# Mutational analysis of a minibinder against the DH domain of Rho guanine nucleotide exchange factor 5

The binder covers a mostly helical surface on the DH domain of human Rho guanine nucleotide exchange factor 5, where glutamates border a patch of aromatic and aliphatic side chains. It has 68 residues and faces the target with a four-stranded sheet.

Target sequence: KLQEVKFELIVSEASYLRSLNIAVDHFQLSTSLRATLSNQEHQWLFSRLQDVRDVSATFLSDLEENFENNIFSFQVCDVVLNHAPDFRRVYLPYVTNQTYQERTFQSLMNSNSNFREVLEKLESDPVCQRLSLKSFLILPFQRITRLKLLLQNILKRTQPGSSEEAEATKAHHALEQLIRDCNNN

Starting binder sequence: MSPEAEKQLEKVKEKYKDSDAKLYVMMMKKNGESTLVVFVRDGDDETVYLFKFDKDGKFTSEEIHREQ

Computed backbone of the complex, before any changes:
Amino acid sequence: KLQEVKFELIVSEASYLRSLNIAVDHFQLSTSLRATLSNQEHQWLFSRLQDVRDVSATFLSDLEENFENNIFSFQVCDVVLNHAPDFRRVYLPYVTNQTYQERTFQSLMNSNSNFREVLEKLESDPVCQRLSLKSFLILPFQRITRLKLLLQNILKRTQPGSSEEAEATKAHHALEQLIRDCNNN
Amino acid sequence: MSPEAEKQLEKVKEKYKDSDAKLYVMMMKKNGESTLVVFVRDGDDETVYLFKFDKDGKFTSEEIHREQ
């Protein structure tokens, strides 16, 4: 019930971070892929991706510490609230940049055969689990949307009037506002 | 996931193979050592298994935590 949703949040964050590490280590930091791109193309394609990965890593680390300290009564929403300024700092620019990211990707696919060839080779690596680079790059916006839904599910399961309800309400609102701002840009 | 961690996960899956239990699985890492965390919800029962592994991936200990 409540603890199940909290576990789902931690487990899905770990899975998300694993995917972000692939996006950074296998694609962004690939010397062969970078060799096919101008500095500006590489920057627009991968802008803020490492920042998002780093915030996810710190967020997950704090969640894991709370879990280790109290397996069945660990708090999640206070960790979300503590990280909300960092979420806004990295996710808002990342999602705002997605228009340029998409234009850059489409332009490269249309006109840069070396990029297409290297990208196809990278995507064939089993580490990608048959997911495309484009699939990895949309994950950050999908993640904050899912995180909001997980917080909503936590809120539904808190006792009315409790401090946990108040924290869940604030955490859910913080994510809701971030998503709204991402959509309005 | 290491072969040792997969072995422990399969033991938990086998224990619950005939039920509608829901399992959530993750690995945590700290100082080169790792912990396989398996949360099991079986009806109203919740259980957390912690399987710990050293830096070489060898299984070192198991903890079982149950919520009433």

All structures and changes in binding described here come from computation, and none has been checked by experiment. Each design is made from the best one so far, the incumbent, which is initially the starting binder.

## 1. F39H and D44W

F39H with D44W: predicted to be a far worse binder than the incumbent. On strand 2, H39 keeps the phenylalanine's contact with target F7 but loses target E4. In a binder loop, W44 gives up a salt bridge to target K1 and finds no stable partner. Binder Y24 also loses its hydrogen bond to target E4. Either mutation could be responsible, and neither is kept.

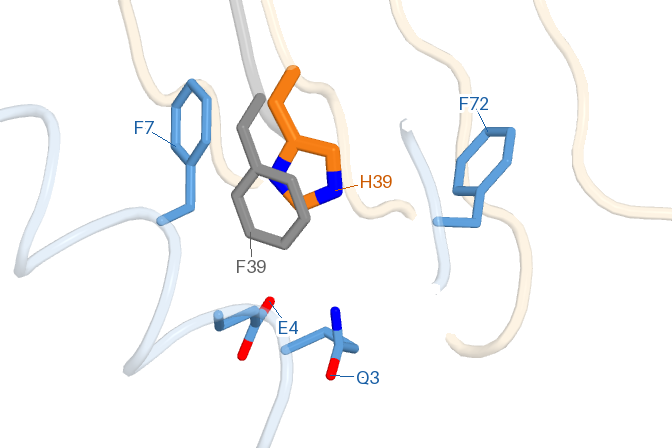
F39H near target Q3, E4, F7 and F72, with the old side chain gray, the new one orange and target residues blue. The close-ups each come from a single predicted structure, whose polar contacts are dashed; the discussion ignores those that don't recur across predictions.

## 2. Y24Q and E46V

Y24Q with E46V is expected to improve binding. On strand 1, Y24 hydrogen-bonds to target E4 and touches E8, whereas Q24 bonds to the E4 backbone and lies against target F7. On strand 3, V46 exchanges a hydrogen bond to the target K1 backbone for contact with target F72. Fuller coverage of these aromatic rings may explain the joint gain, and the design becomes the incumbent.

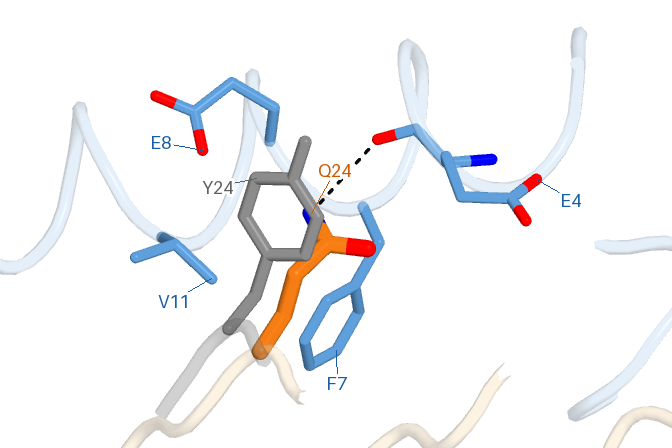
Y24Q beside target E4, F7, E8 and V11.

## 3. E67Q

Judged against the incumbent, the E67Q variant's modelled hold on the target is neither firmer nor looser. At this strand 4 position, both side chains hydrogen-bond to target Q3 and touch F72, suggesting that the charge is dispensable. The incumbent stays.

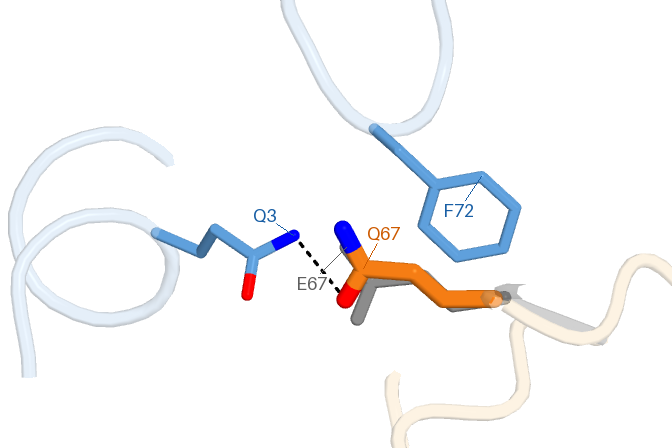
E67Q with target Q3 and F72.

## 4. M27R and R41D

Compared with the incumbent, the binder carrying M27R and R41D shows a predicted loss of affinity. Binder position 27 only grazes target E64 in either form. On strand 2, R41 forms a salt bridge with target E4 and a hydrogen bond with target Q3; D41 loses both and puts a negative charge near E4. Repulsion is a plausible cause, although M27R may contribute. Both mutations are dropped.

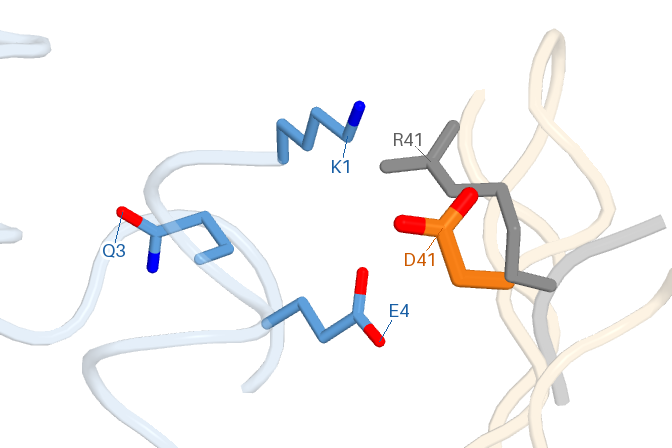
R41D near target K1, Q3 and E4.

## 5. F39R and E67Q

Against the target, the variant with F39R and E67Q is computed to outperform the incumbent. R39 retains contact with target Q3 and F7 but not E4, while Q67 keeps target F72 and loses the hydrogen bond to Q3. Binder K22 gains a salt bridge to target E4. Since E67Q alone is neutral, the gain probably depends on F39R, whose charge may suit the acidic surroundings, though it forms no salt bridge here. Both mutations are carried forward.

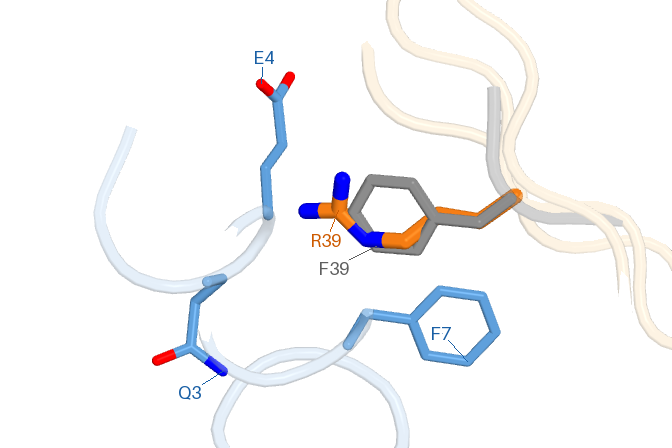
F39R beside target Q3, E4 and F7.

## 6. K22R

K22R: probably a neutral change in predicted binding. Lysine and arginine make the same salt bridge from strand 1 to target E4, so they appear interchangeable here. The incumbent retains K22.

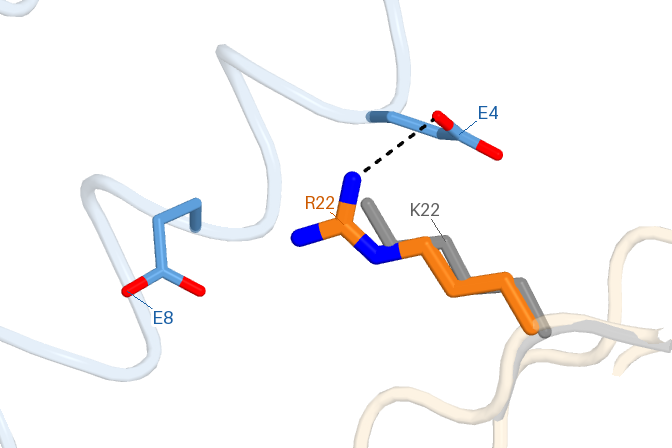
K22R with target E4 and E8.

## 7. M28L

M28L is expected to weaken binding. Both side chains reach from strand 1 to target E64, F67 and E68, so the contacts do not explain the loss. Flexible, unbranched methionine may fit this helix surface more closely than leucine. M28 is retained.

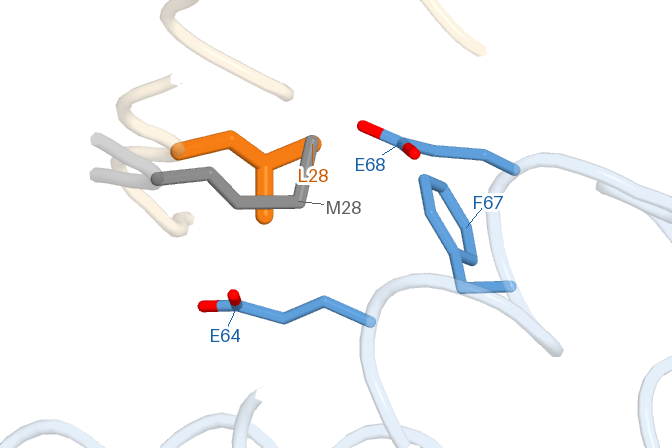
M28L against target E64, F67 and E68.

## 8. V25Y

The V25Y variant's predicted hold is about as firm as the incumbent's. V25 only brushes target V11, whereas Y25 contacts target F7, I10, V11, A14 and E64, hydrogen-bonding to the last. However, the binder shifts on the surface, and its K22 and Q24 lose their polar bonds to target E4. Gains and losses appear to cancel, and the mutation is not kept.

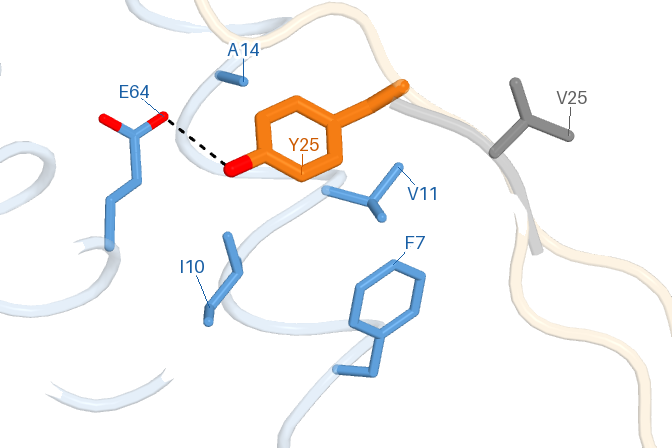
V25Y among target F7, I10, V11, A14 and E64.

## 9. Q24K

Relative to the incumbent, the binder carrying Q24K shows essentially no change in computed affinity. K24 still touches target F7 but trades the hydrogen bond to the target E4 backbone for a salt bridge to E8. Binder K22 meanwhile loses its bridge to target E4. The exchange seems even, and Q24 stays.

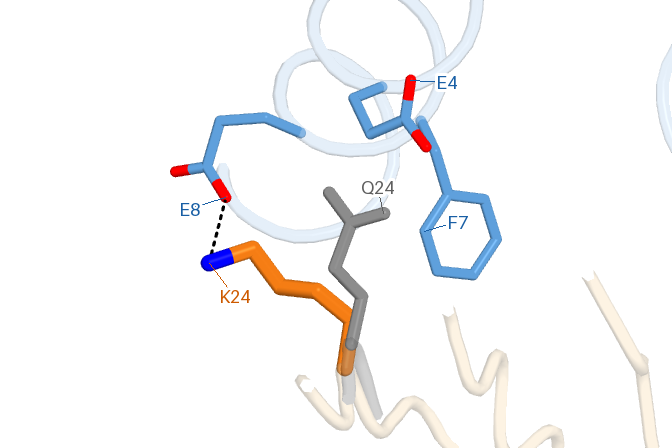
Q24K near target E4, F7 and E8.

## 10. L23I and H65Y

The variant with L23I and H65Y is predicted to perform on par with the incumbent. Binder position 23 makes no lasting target contact in either form. On strand 4, tyrosine covers target I71 and F72 as histidine does, suggesting that either ring serves. Neither mutation is adopted.

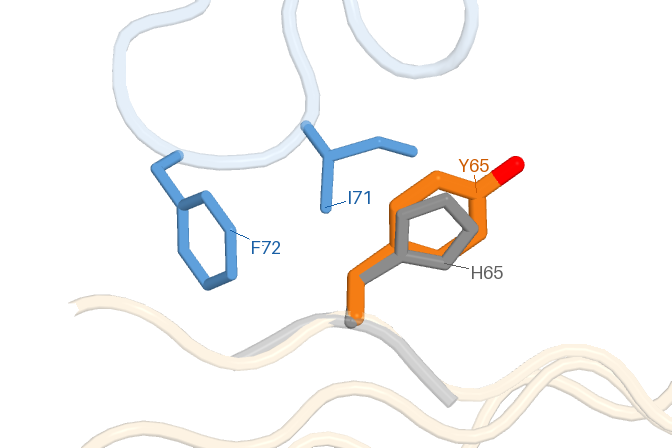
H65Y beside target I71 and F72.

## 11. K22N and H65Y

K22N with H65Y: probably neutral for modelled binding. The shorter, uncharged N22 loses the salt bridge to target E4, while Y65 again rests on target I71 and F72. Taken with design 10, this suggests that the bridge adds little. The incumbent is unchanged.

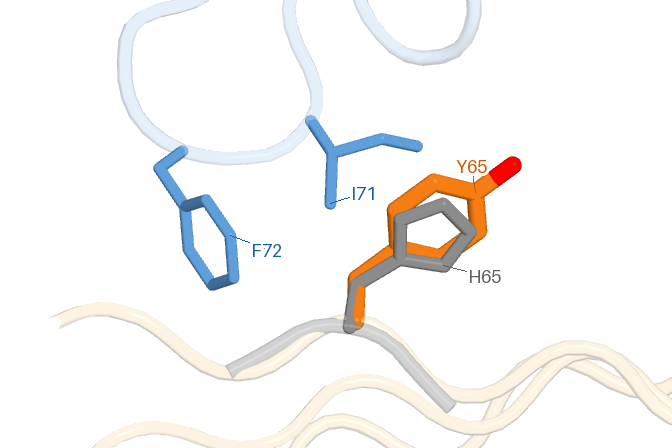
H65Y with target I71 and F72.

## 12. M26L

M26L is expected to improve binding slightly. From strand 1, both side chains meet the hydrophobic patch of target F7, I10 and V11, so the contacts leave the difference unexplained. Leucine may fill the site with less loss of flexibility. This design becomes the incumbent.

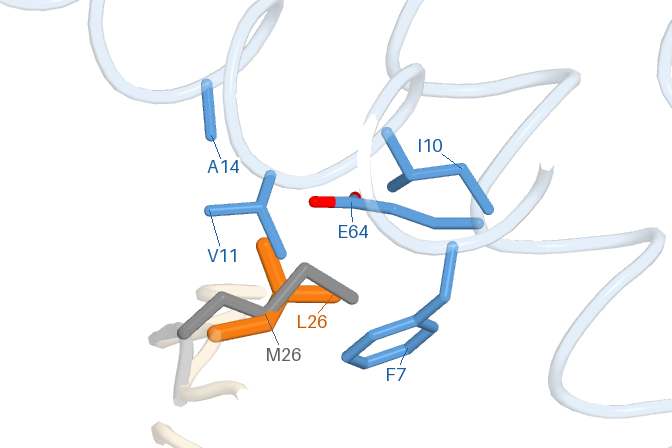
M26L among target F7, I10, V11, A14 and E64.

## 13. R41A and D45V

With R41A and D45V, the binder's computed hold is neither firmer nor looser than the incumbent's. A41 loses the salt bridge to target E4 but also removes a positive charge near target K1, which now pairs with binder D44. Binder position 45 has no persistent target contact before or after. These effects may offset each other, and they suggest that design 4 suffers from more than the loss of arginine. Neither mutation is kept.

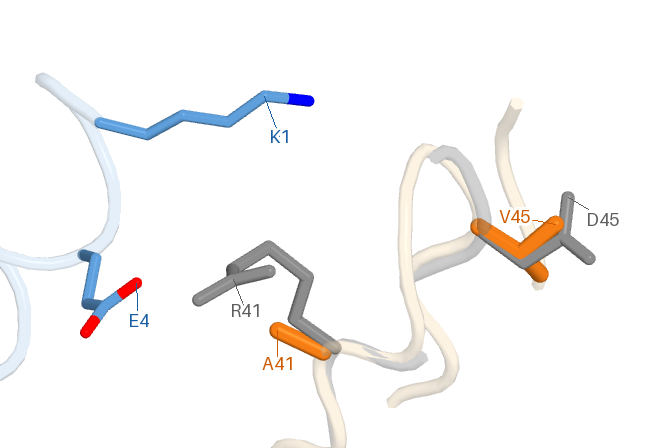
R41A and D45V with target K1 and E4.

## 14. K22Q and V37F

Compared with the incumbent, the binder carrying K22Q and V37F shows no appreciable change in predicted affinity. K22 only skims target E4 in this incumbent, and Q22 is similarly marginal at target K1. On strand 2, the larger F37 keeps target F67 but loses F7, while binder R39 gains a salt bridge to target E4, perhaps in compensation. The incumbent stands.

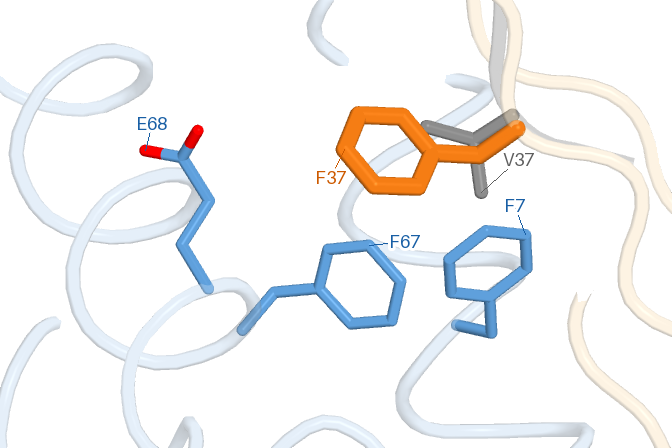
V37F near target F7, F67 and E68.

## 15. M28H and R39W

Against the target, the variant with M28H and R39W is predicted to perform worse than the incumbent. H28 still touches target E64 but replaces packing against E68 with a hydrogen bond. W39 keeps the arginine's partners and adds target F67, F72 and F74, while binder V46 loses its contact with F72. Removing M28 is a plausible cause given design 7, but crowding by tryptophan could also matter. Both mutations are discarded.

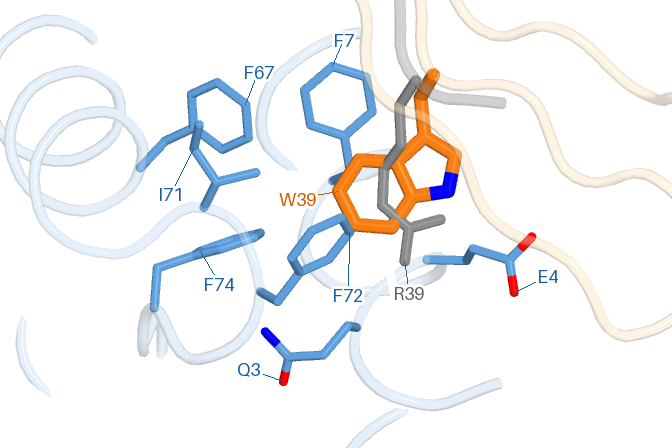
R39W among target Q3, E4, F7, F67, I71, F72 and F74.

## 16. R39Y and V46L

R39Y with V46L: probably a neutral change in computed binding. Y39 keeps target E4 and F7, loses Q3 and adds a hydrogen bond to E4. L46 meets target F72 as valine does. Tyrosine may substitute for arginine because both combine a packing surface with a polar tip. Neither mutation is carried forward.

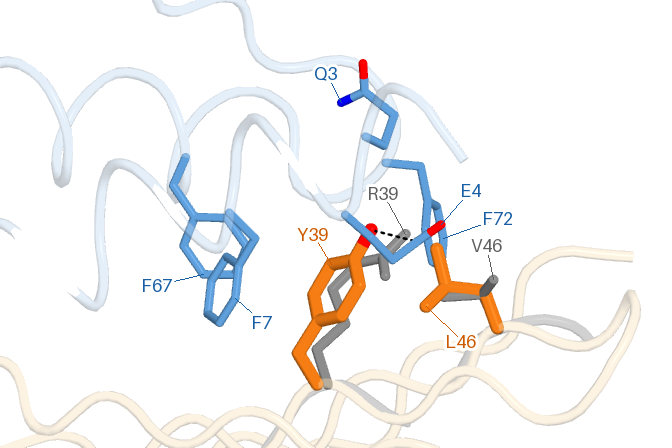
R39Y and V46L with target Q3, E4, F7, F67 and F72.

## Final design and target preferences

The best design overall is design 12, which carries Y24Q, M26L, F39R, E46V and E67Q. It is predicted to bind far better than the starting binder, and its interface is modelled with confidence.

Final binder sequence: MSPEAEKQLEKVKEKYKDSDAKLQVLMMKKNGESTLVVRVRDGDDVTVYLFKFDKDGKFTSEEIHRQQ

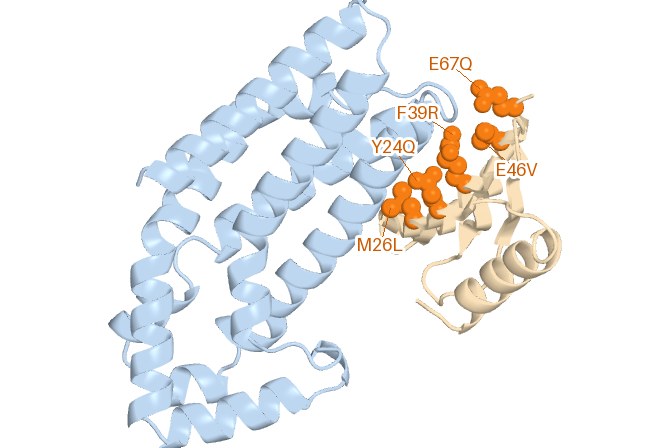
The final complex, with the target pale blue, the binder pale orange and side chains that differ from the start as orange spheres.

The predictions favor a sheet that covers the target's hydrophobic patch with moderately sized nonpolar side chains. Binder L26 sits on target F7, I10 and V11, binder V37 on target F7 and F67, and binder V46 and V48 over the target loop bearing I71 and F72. Histidine or tyrosine at binder position 65 covers the same loop, with Q67 alongside. Methionine is preferred at binder position 28, against target E64 and E68.

Where target F7 meets the acidic border, the predictions favor side chains that both pack and present a polar end: glutamine or lysine at binder position 24, and arginine or possibly tyrosine at 39. Salt bridges from binder positions 22 and 41 appear dispensable, and added bulk at 25 or 37 brings no predicted gain. The predictions argue against leucine at 28 and, less certainly because they occur only in paired mutations, against aspartate at 41, histidine at 28, histidine or tryptophan at 39, and tryptophan at 44.